# Fitting an antibody to a charged, helical protein surface

A site crowded with charged side chains poses a chemical problem: a binder must replace the water it strips from those charges while also fitting the nonpolar patches between them. Here that site lay on a bacterial polymerase nucleotidyl transferase domain-containing protein, and the binder was an antibody Fv.

Target sequence: MDVRTVIDGMNRNLKLRFSDYRGVYFFGSRQRGDFQEDSDYDLVFVFDGKPDWRKEDQIRDIVYQHALEYDVIIDGKYYAQDEIEHYRTPFCEIVYKEGKFYGV

Starting design: VH: EVQLVESGAEVVKPGASVKMSCKASGYTFTVERMHWIKQTPGQGLEWIGAISTDIDRTSYTQKFKVKATLTSDKSSSTAYMQLSSLTSEDSAVYFCARPNFIYPIGMHYWGQGTSVTVSS VL: DIVMTQSPASLTVSLGQRATISCRASKSVEIDGRSYLHWYQQRPGQPPKLLIYLASSLHSGVPARFNGSGSGTDFTLNIHPVEEEDAATYYCQHSYTKPYTFGSGTKLEIK

Here is the predicted structure of the unmutated complex.
């Protein structure tokens, strides 16, 4: 499955359900091209504010159902936009600098 | 309001094909997958498959891969299922169904069902 | 394919009593503490209706007398107190992996 097809479908579904959804960073081995065939899609989903645990569970369920429908494996993480852009952790810096962003 | 309206009952002969429809309204048709479920009289429910109406990607239970063909028409917001090489085992009620738009877990919306009777 | 086993196949319950319906999956349907197991009610002549999703969450508009419980492989639907309108067939279904199989159903009759 082409990565753009998976991401475009996911962005559409998440934006329609969550008005504060901003897009997704794609990073990791699949983005770099050094992946194995069974490698996960490493995705960071970005919102205006960090989702609380209830919202995050809903997002995880939506992402899982989408992954099932497209026959892919998604390793997803969920962050506020300012956490990524302000490098709140070393991981956020890696994602911001090395990931490719697909906005809504 | 989300509505799924299925085509009418069919009485058909063995060996024929039938194509039924599920017309959707009250939501953006390309947002959610359309699922199809078979109900045999006195038996249970069987998940046949689903179609992603945005890209026409289909998936099927193995038993139905040859029997059923799922398609859609975005311009009319209609999903279709064709059953081929009909036998008496295909006599059933066939439902279209889709998940909740906001939280797509479980089949929240169901059509009224299309009855197919295969008679010699 | 994950086999969903329901028991009993049918039961008859007096008005106001408790009905208990069991569903067992041949493989765990749980991810991150959530079981992708759903319950449907089907009254005669009607399409199925979602009652409970994710094992224990009541769908909007479903009365509180319906209660889902369990996790992993073993799930229960309880109806207490049973009312006349509850006469129906009940199905469990998982959405853990394709195909999204249903249980064989449990017919509830009110006496």

All structures and outcomes were computed, and none was confirmed by experiment. The prefixes H: and L: mark the binder's heavy and light chains, each numbered sequentially; target residues have no prefix.

In the starting model, the first lead, acidic H:D54 and H:E32 paired with R12 and R17. Basic binder residues met D57, D61, E69 and D71, while L16, Y64 and Y70 offered surfaces for packing.

## Design 1: H:T30N and H:R57E

The binder was changed from T to N at position H:30 and R to E at position H:57, and predicted binding was impaired. H:R57 had rested against M1 and Y70, hydrogen-bonded to the E69 backbone and formed a salt bridge with D71. Glutamate only grazed M1, probably a poor match for this acidic neighborhood. H:N30 lost a marginal contact with R12.

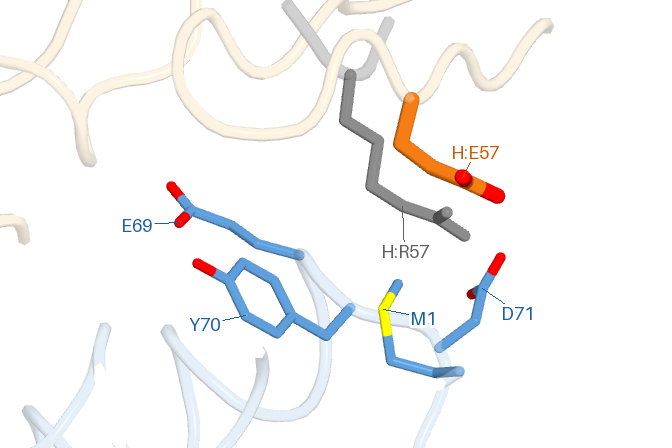
H:R57E is shown with target M1, E69, Y70 and D71, with the old side chain gray, the new one orange and target residues blue. These views use one predicted model apiece and draw its polar contacts as dashes; only those that persist from model to model count as bonds in the text.

## Design 2: H:V31N, H:E32N and L:S95T

This design carried V to N at position H:31, E to N at position H:32 and S to T at position L:95. The computed verdict was strongly destabilizing for binding. The original residues had supplied packing against L16, a salt bridge to R17 and a backbone hydrogen bond to Q65, respectively. No reliable pose emerged, so the fate of each contact was unknown.

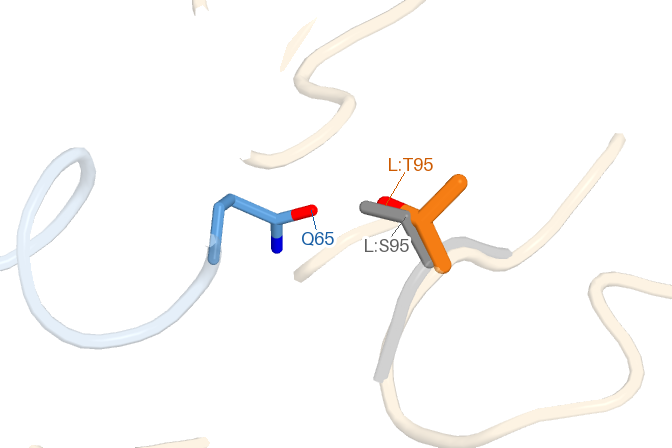
L:S95T is shown near target Q65, with the variant overlaid on the earlier design's pose.

## Design 3: H:I102L and L:R34G

With I to L at position H:102 and R to G at position L:34, predicted binding fell sharply. The backbone of H:I102 had bonded to R17, and L:R34 had bridged D57 and D61. Glycine cannot supply that charge, a plausible cause, although the complex was too uncertain to inspect.

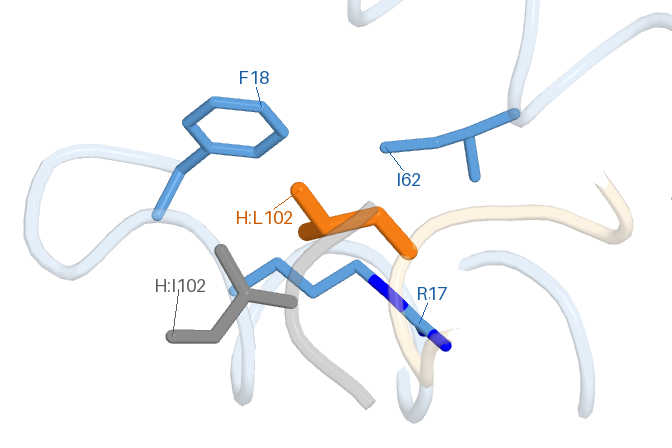
H:I102L is overlaid on the earlier design's pose beside target R17, F18 and I62.

## Design 4: L:Y36F and L:Y100R

Against the current lead, Y to F at position L:36 with Y to R at position L:100 was predicted to bind far more weakly. Phenylalanine kept the packing against D61 and Y64 but lacked the hydroxyl that had bonded to D61. L:R100 traded faint contacts with Q65 and L68 for a salt bridge to E69, while H:R57 lost its bond to the E69 backbone. A new salt bridge evidently did not guarantee a better interface.

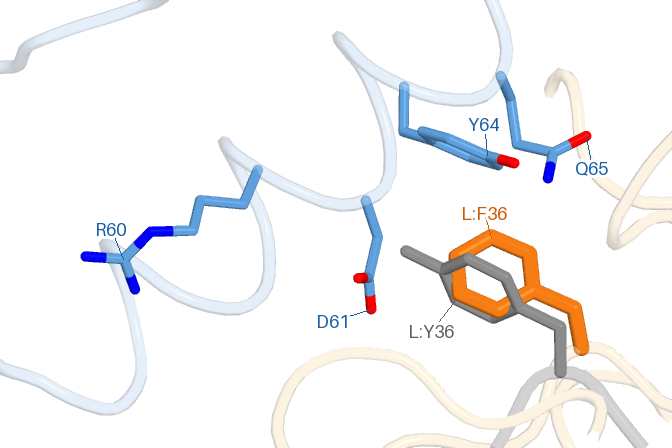
L:Y36F is shown with target R60, D61, Y64 and Q65.

## Design 5: H:I105S and L:L54R

Changing I to S at position H:105 and L to R at position L:54 enhanced predicted binding. Both old side chains had presented hydrocarbon to the charged D61. Serine now hydrogen-bonded to it while still touching Q65, and arginine formed salt bridges with D57 and D61, although L:R34 let go of D57. Polar partners probably suited these carboxylates better. Both mutations were carried forward in the new lead.

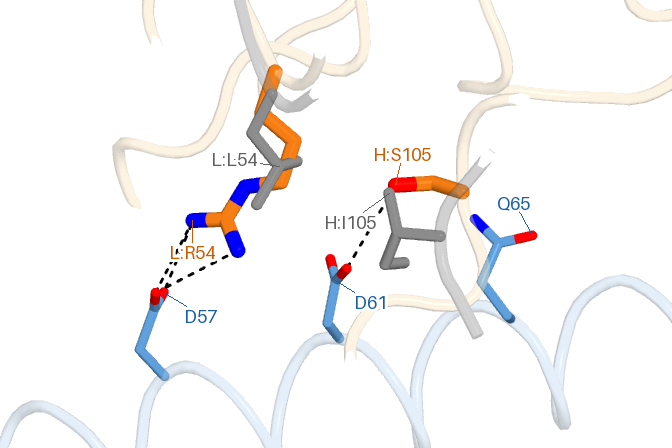
H:I105S and L:L54R are shown with target D57, D61 and Q65.

## Design 6: H:F101Y, H:I102V, H:P104F and L:R34K

The mutations were F to Y at position H:101, I to V at position H:102, P to F at position H:104 and R to K at position L:34. Modelled binding was severely destabilized. The three heavy-chain residues had covered L16, R17, Q58, D61, I62 and Q65, while L:R34 lay against R60. Replacing proline may have disturbed the loop, but there was no trustworthy pose to check.

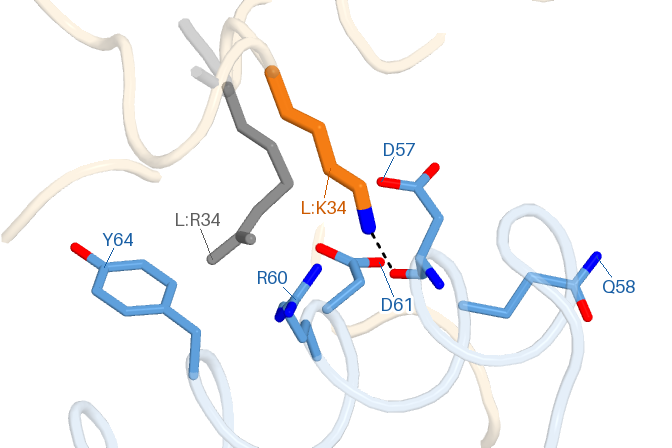
L:R34K is shown with target D57, Q58, R60, D61 and Y64.

## Design 7: H:I55P, H:P104I and H:S105T

With I to P at position H:55, P to I at position H:104 and S to T at position H:105, expected binding went down. H:P55 reached M1 and T5 as well as Y70. However, H:I104 and H:T105 touched only Q65, giving up proline's packing against D61 and I62 and serine's hydrogen bond. The H:E32 salt bridge also disappeared, and these losses apparently outweighed the gains.

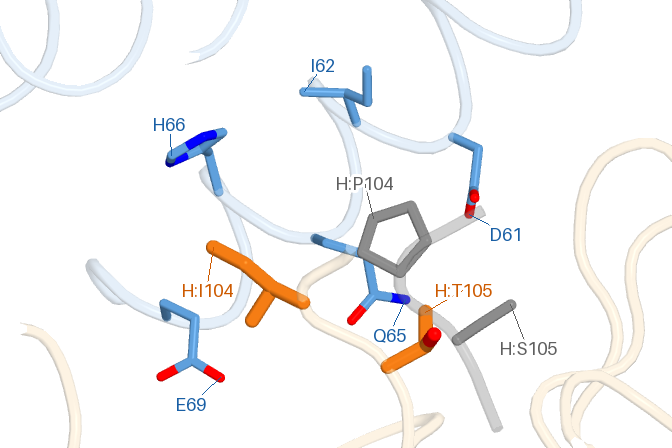
H:P104I and H:S105T are shown with target D61, I62, Q65, H66 and E69.

## Design 8: H:I55F and H:P104V

Relative to the current lead, I to F at position H:55 with P to V at position H:104 gave weaker predicted binding. Phenylalanine kept Y70 and added T5, but valine left D61, I62 and Q65 and merely brushed R17. Proline's compact, backbone-restraining ring may have been what seated this loop against the helix.

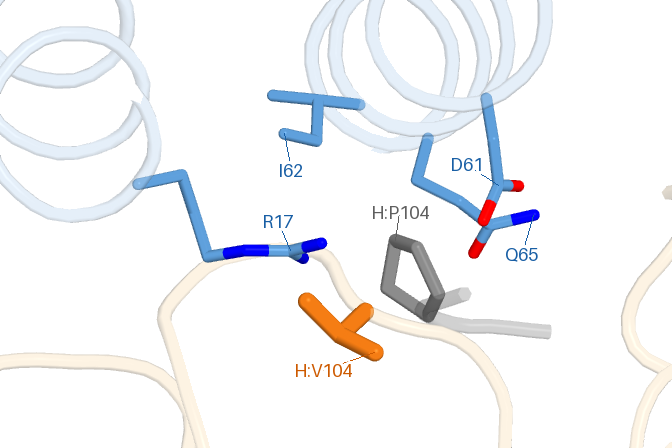
H:P104V is shown with target R17, D61, I62 and Q65.

## Design 9: H:E32G, L:Y36G, L:R54K and L:Y100N

This design combined E to G at position H:32, Y to G at position L:36, R to K at position L:54 and Y to N at position L:100. The prediction was heavily destabilizing for binding. The glycines lost the R17 salt bridge and the tyrosine's hold on D61 and Y64. Lysine bridged only D61, where arginine's broader charged group had also reached D57, and H:E32's partner R17 was not the only residue released: L:N100 lost contact with L68 and E69.

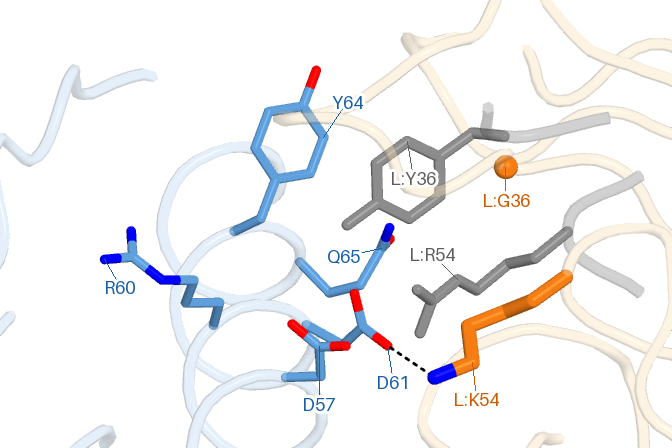
L:R54K and L:Y36G are shown with target D57, R60, D61, Y64 and Q65.

## Design 10: H:R57Y and L:Y36V

The binder received R to Y at position H:57 and Y to V at position L:36, and computed binding declined. H:Y57 preserved packing against M1 and Y70 but offered D71 a hydrogen bond instead of a salt bridge. L:V36, short and nonpolar, no longer reached D61 or Y64. Either loss could have contributed.

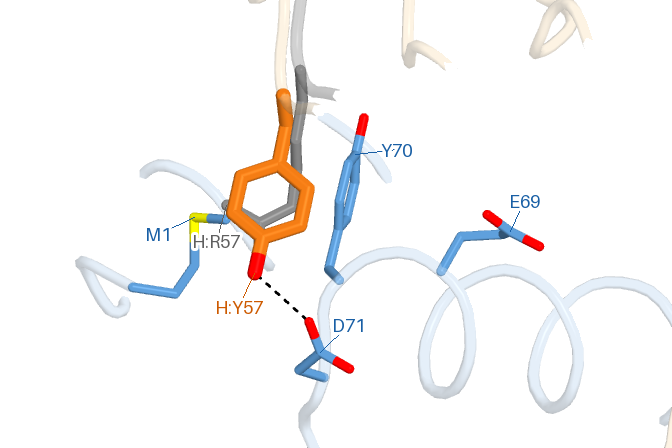
H:R57Y is shown with target M1, E69, Y70 and D71.

## Design 11: H:R57I, H:F101D, H:Y103R and L:D32E

After R to I at position H:57, F to D at position H:101, Y to R at position H:103 and D to E at position L:32, predicted binding dropped. H:R103 gained salt bridges to D57 and D61, and L:E32 gained one to R60. Yet H:I57 lost the polar links to E69 and D71, and H:D101 kept its backbone bond to R17 without the ring's packing against L16 and R17. The added charges, costly to dehydrate, perhaps could not compensate.

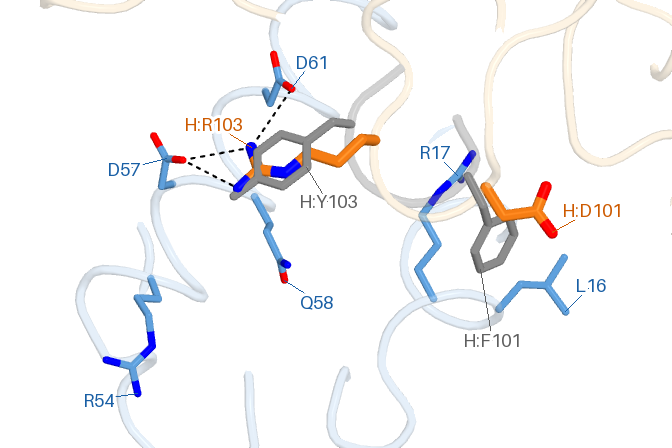
H:Y103R and H:F101D are shown with target L16, R17, R54, D57, Q58 and D61.

## Design 12: H:V31I, H:D54F and H:I102Y

Compared with the current lead, V to I at position H:31, D to F at position H:54 and I to Y at position H:102 gave stronger predicted binding. H:I31 touched R17 as well as L16, and H:Y102 added F18 to its contacts with R17 and Q58. H:F54 replaced the R12 salt bridge with packing, while H:T30 gained hydrogen bonds to R12. Arginine has a flat face and a hydrocarbon stem, which may explain why larger, less polar partners fitted here. All three mutations passed into the new lead.

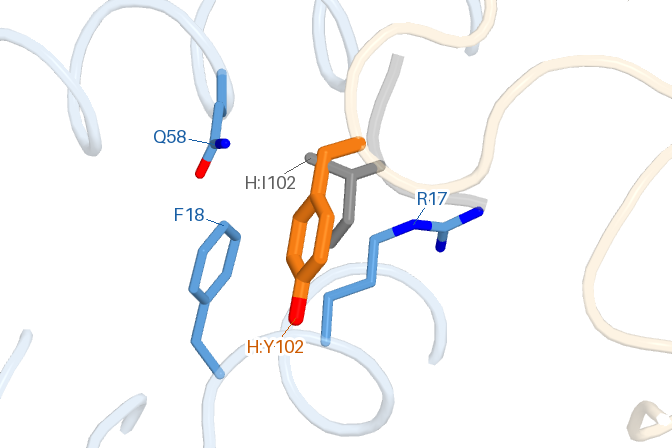
H:I102Y is shown with target R17, F18 and Q58.

## Design 13: H:Y103Q and L:K98R

Mutating Y to Q at position H:103 and K to R at position L:98 impaired modelled binding. L:R98 reproduced lysine's contacts with L68 and D71. Glutamine kept Q58 and bonded to D61 but lost the ring's packing against D57 and D61. Farther away, H:I31 slipped off L16 and R17, so reduced packing was a plausible cause.

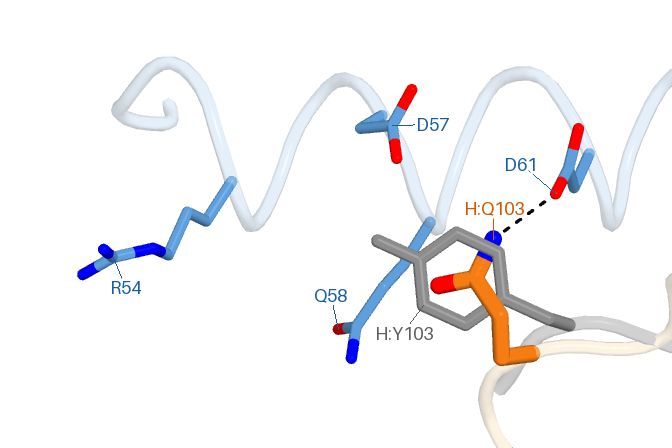
H:Y103Q is shown with target R54, D57, Q58 and D61.

## Design 14: H:E32H, H:I55V, H:F101H and L:Y96M

Here the mutations were E to H at position H:32, I to V at position H:55, F to H at position H:101 and Y to M at position L:96. The computed verdict was a large loss of binding. H:E32 and H:F101 had both held R17, H:I55 had touched Y70, and the L:Y96 backbone had bonded to Y64. The variant could not be placed reliably, leaving the cause unresolved.

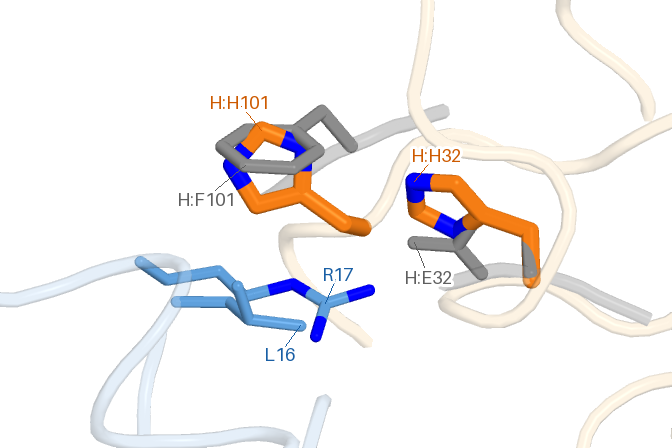
H:F101H and H:E32H are overlaid on the earlier design's pose beside target L16 and R17.

## Design 15: L:R34E and L:K98P

With R to E at position L:34 and K to P at position L:98, expected binding fell steeply. L:R34 had sat near the like-charged R60, but glutamate simply met another like charge, D57. Proline lost both the hydrogen bond to the L68 backbone and the D71 salt bridge, probably loosening that edge of the interface.

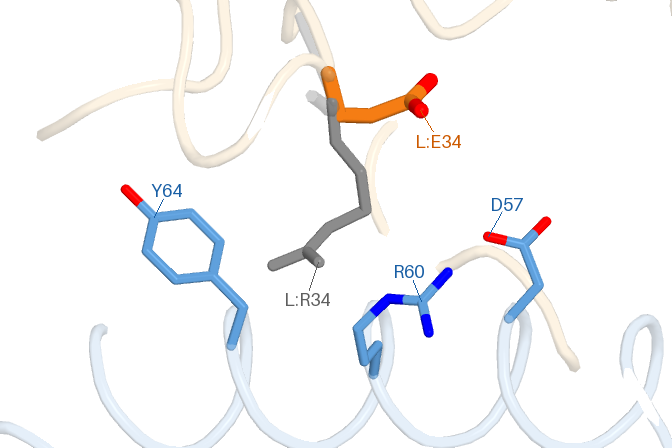
L:R34E is shown with target D57, R60 and Y64.

## Design 16: H:R33A, H:S52N, H:Y103H and L:D32S

Against the current lead, R to A at position H:33, S to N at position H:52, Y to H at position H:103 and D to S at position L:32 gave stronger predicted binding. Alanine largely withdrew from E69, while asparagine preserved serine's hydrogen bond to it. Histidine kept a ring against D57 and Q58 and bonded to D61, as H:S105 lost its own D61 bond. L:S32 gained a backbone bond to R60, and L:R34 bridged D57 and D61, perhaps freed by the removal of a neighboring negative charge. All four mutations were kept.

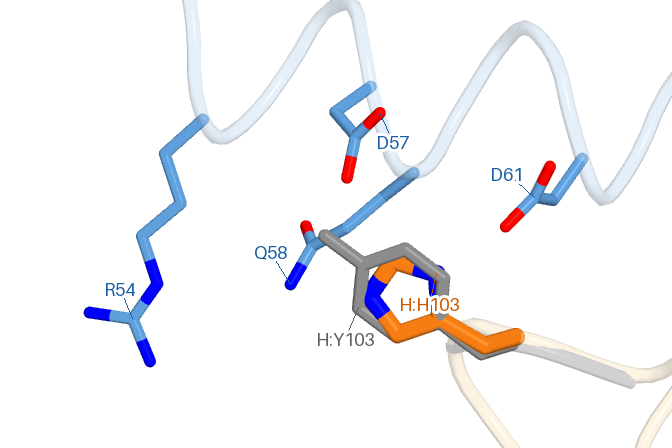
H:Y103H is shown with target R54, D57, Q58 and D61.

## The resulting binder

Design 16 was the best overall, combining the mutations of designs 5, 12 and 16. Its interface was modelled confidently, and its predicted binding was far stronger than the starting design's.

Final sequence: VH: EVQLVESGAEVVKPGASVKMSCKASGYTFTIEAMHWIKQTPGQGLEWIGAINTFIDRTSYTQKFKVKATLTSDKSSSTAYMQLSSLTSEDSAVYFCARPNFYHPSGMHYWGQGTSVTVSS VL: DIVMTQSPASLTVSLGQRATISCRASKSVEISGRSYLHWYQQRPGQPPKLLIYRASSLHSGVPARFNGSGSGTDFTLNIHPVEEEDAATYYCQHSYTKPYTFGSGTKLEIK

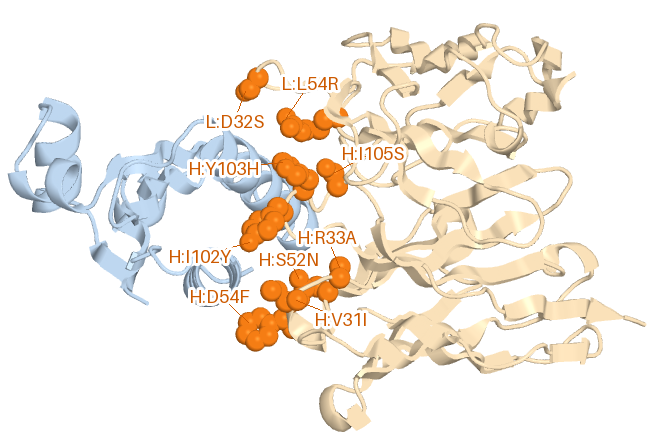
The final complex is shown with the target pale blue, the binder pale orange and side chains that differ from the start as orange spheres.

## What this target wanted from a binder

Because mutations always came in groups, preferences at single positions remained inferences. Around D57 and D61, the predictions favored arginines at L:34 and L:54 and hydrogen-bonding rings at L:36 and H:103. At D71 they favored the positive charges of H:R57 and L:K98. Around R12, L16, R17 and F18, they favored bulky nonpolar or aromatic residues at H:31, H:54, H:101 and H:102, alongside acidic H:E32.

The predictions argued against replacing H:P104, removing the hydroxyl or ring of L:Y36, neutralizing H:E32, or giving up established packing and hydrogen bonds merely to add salt bridges.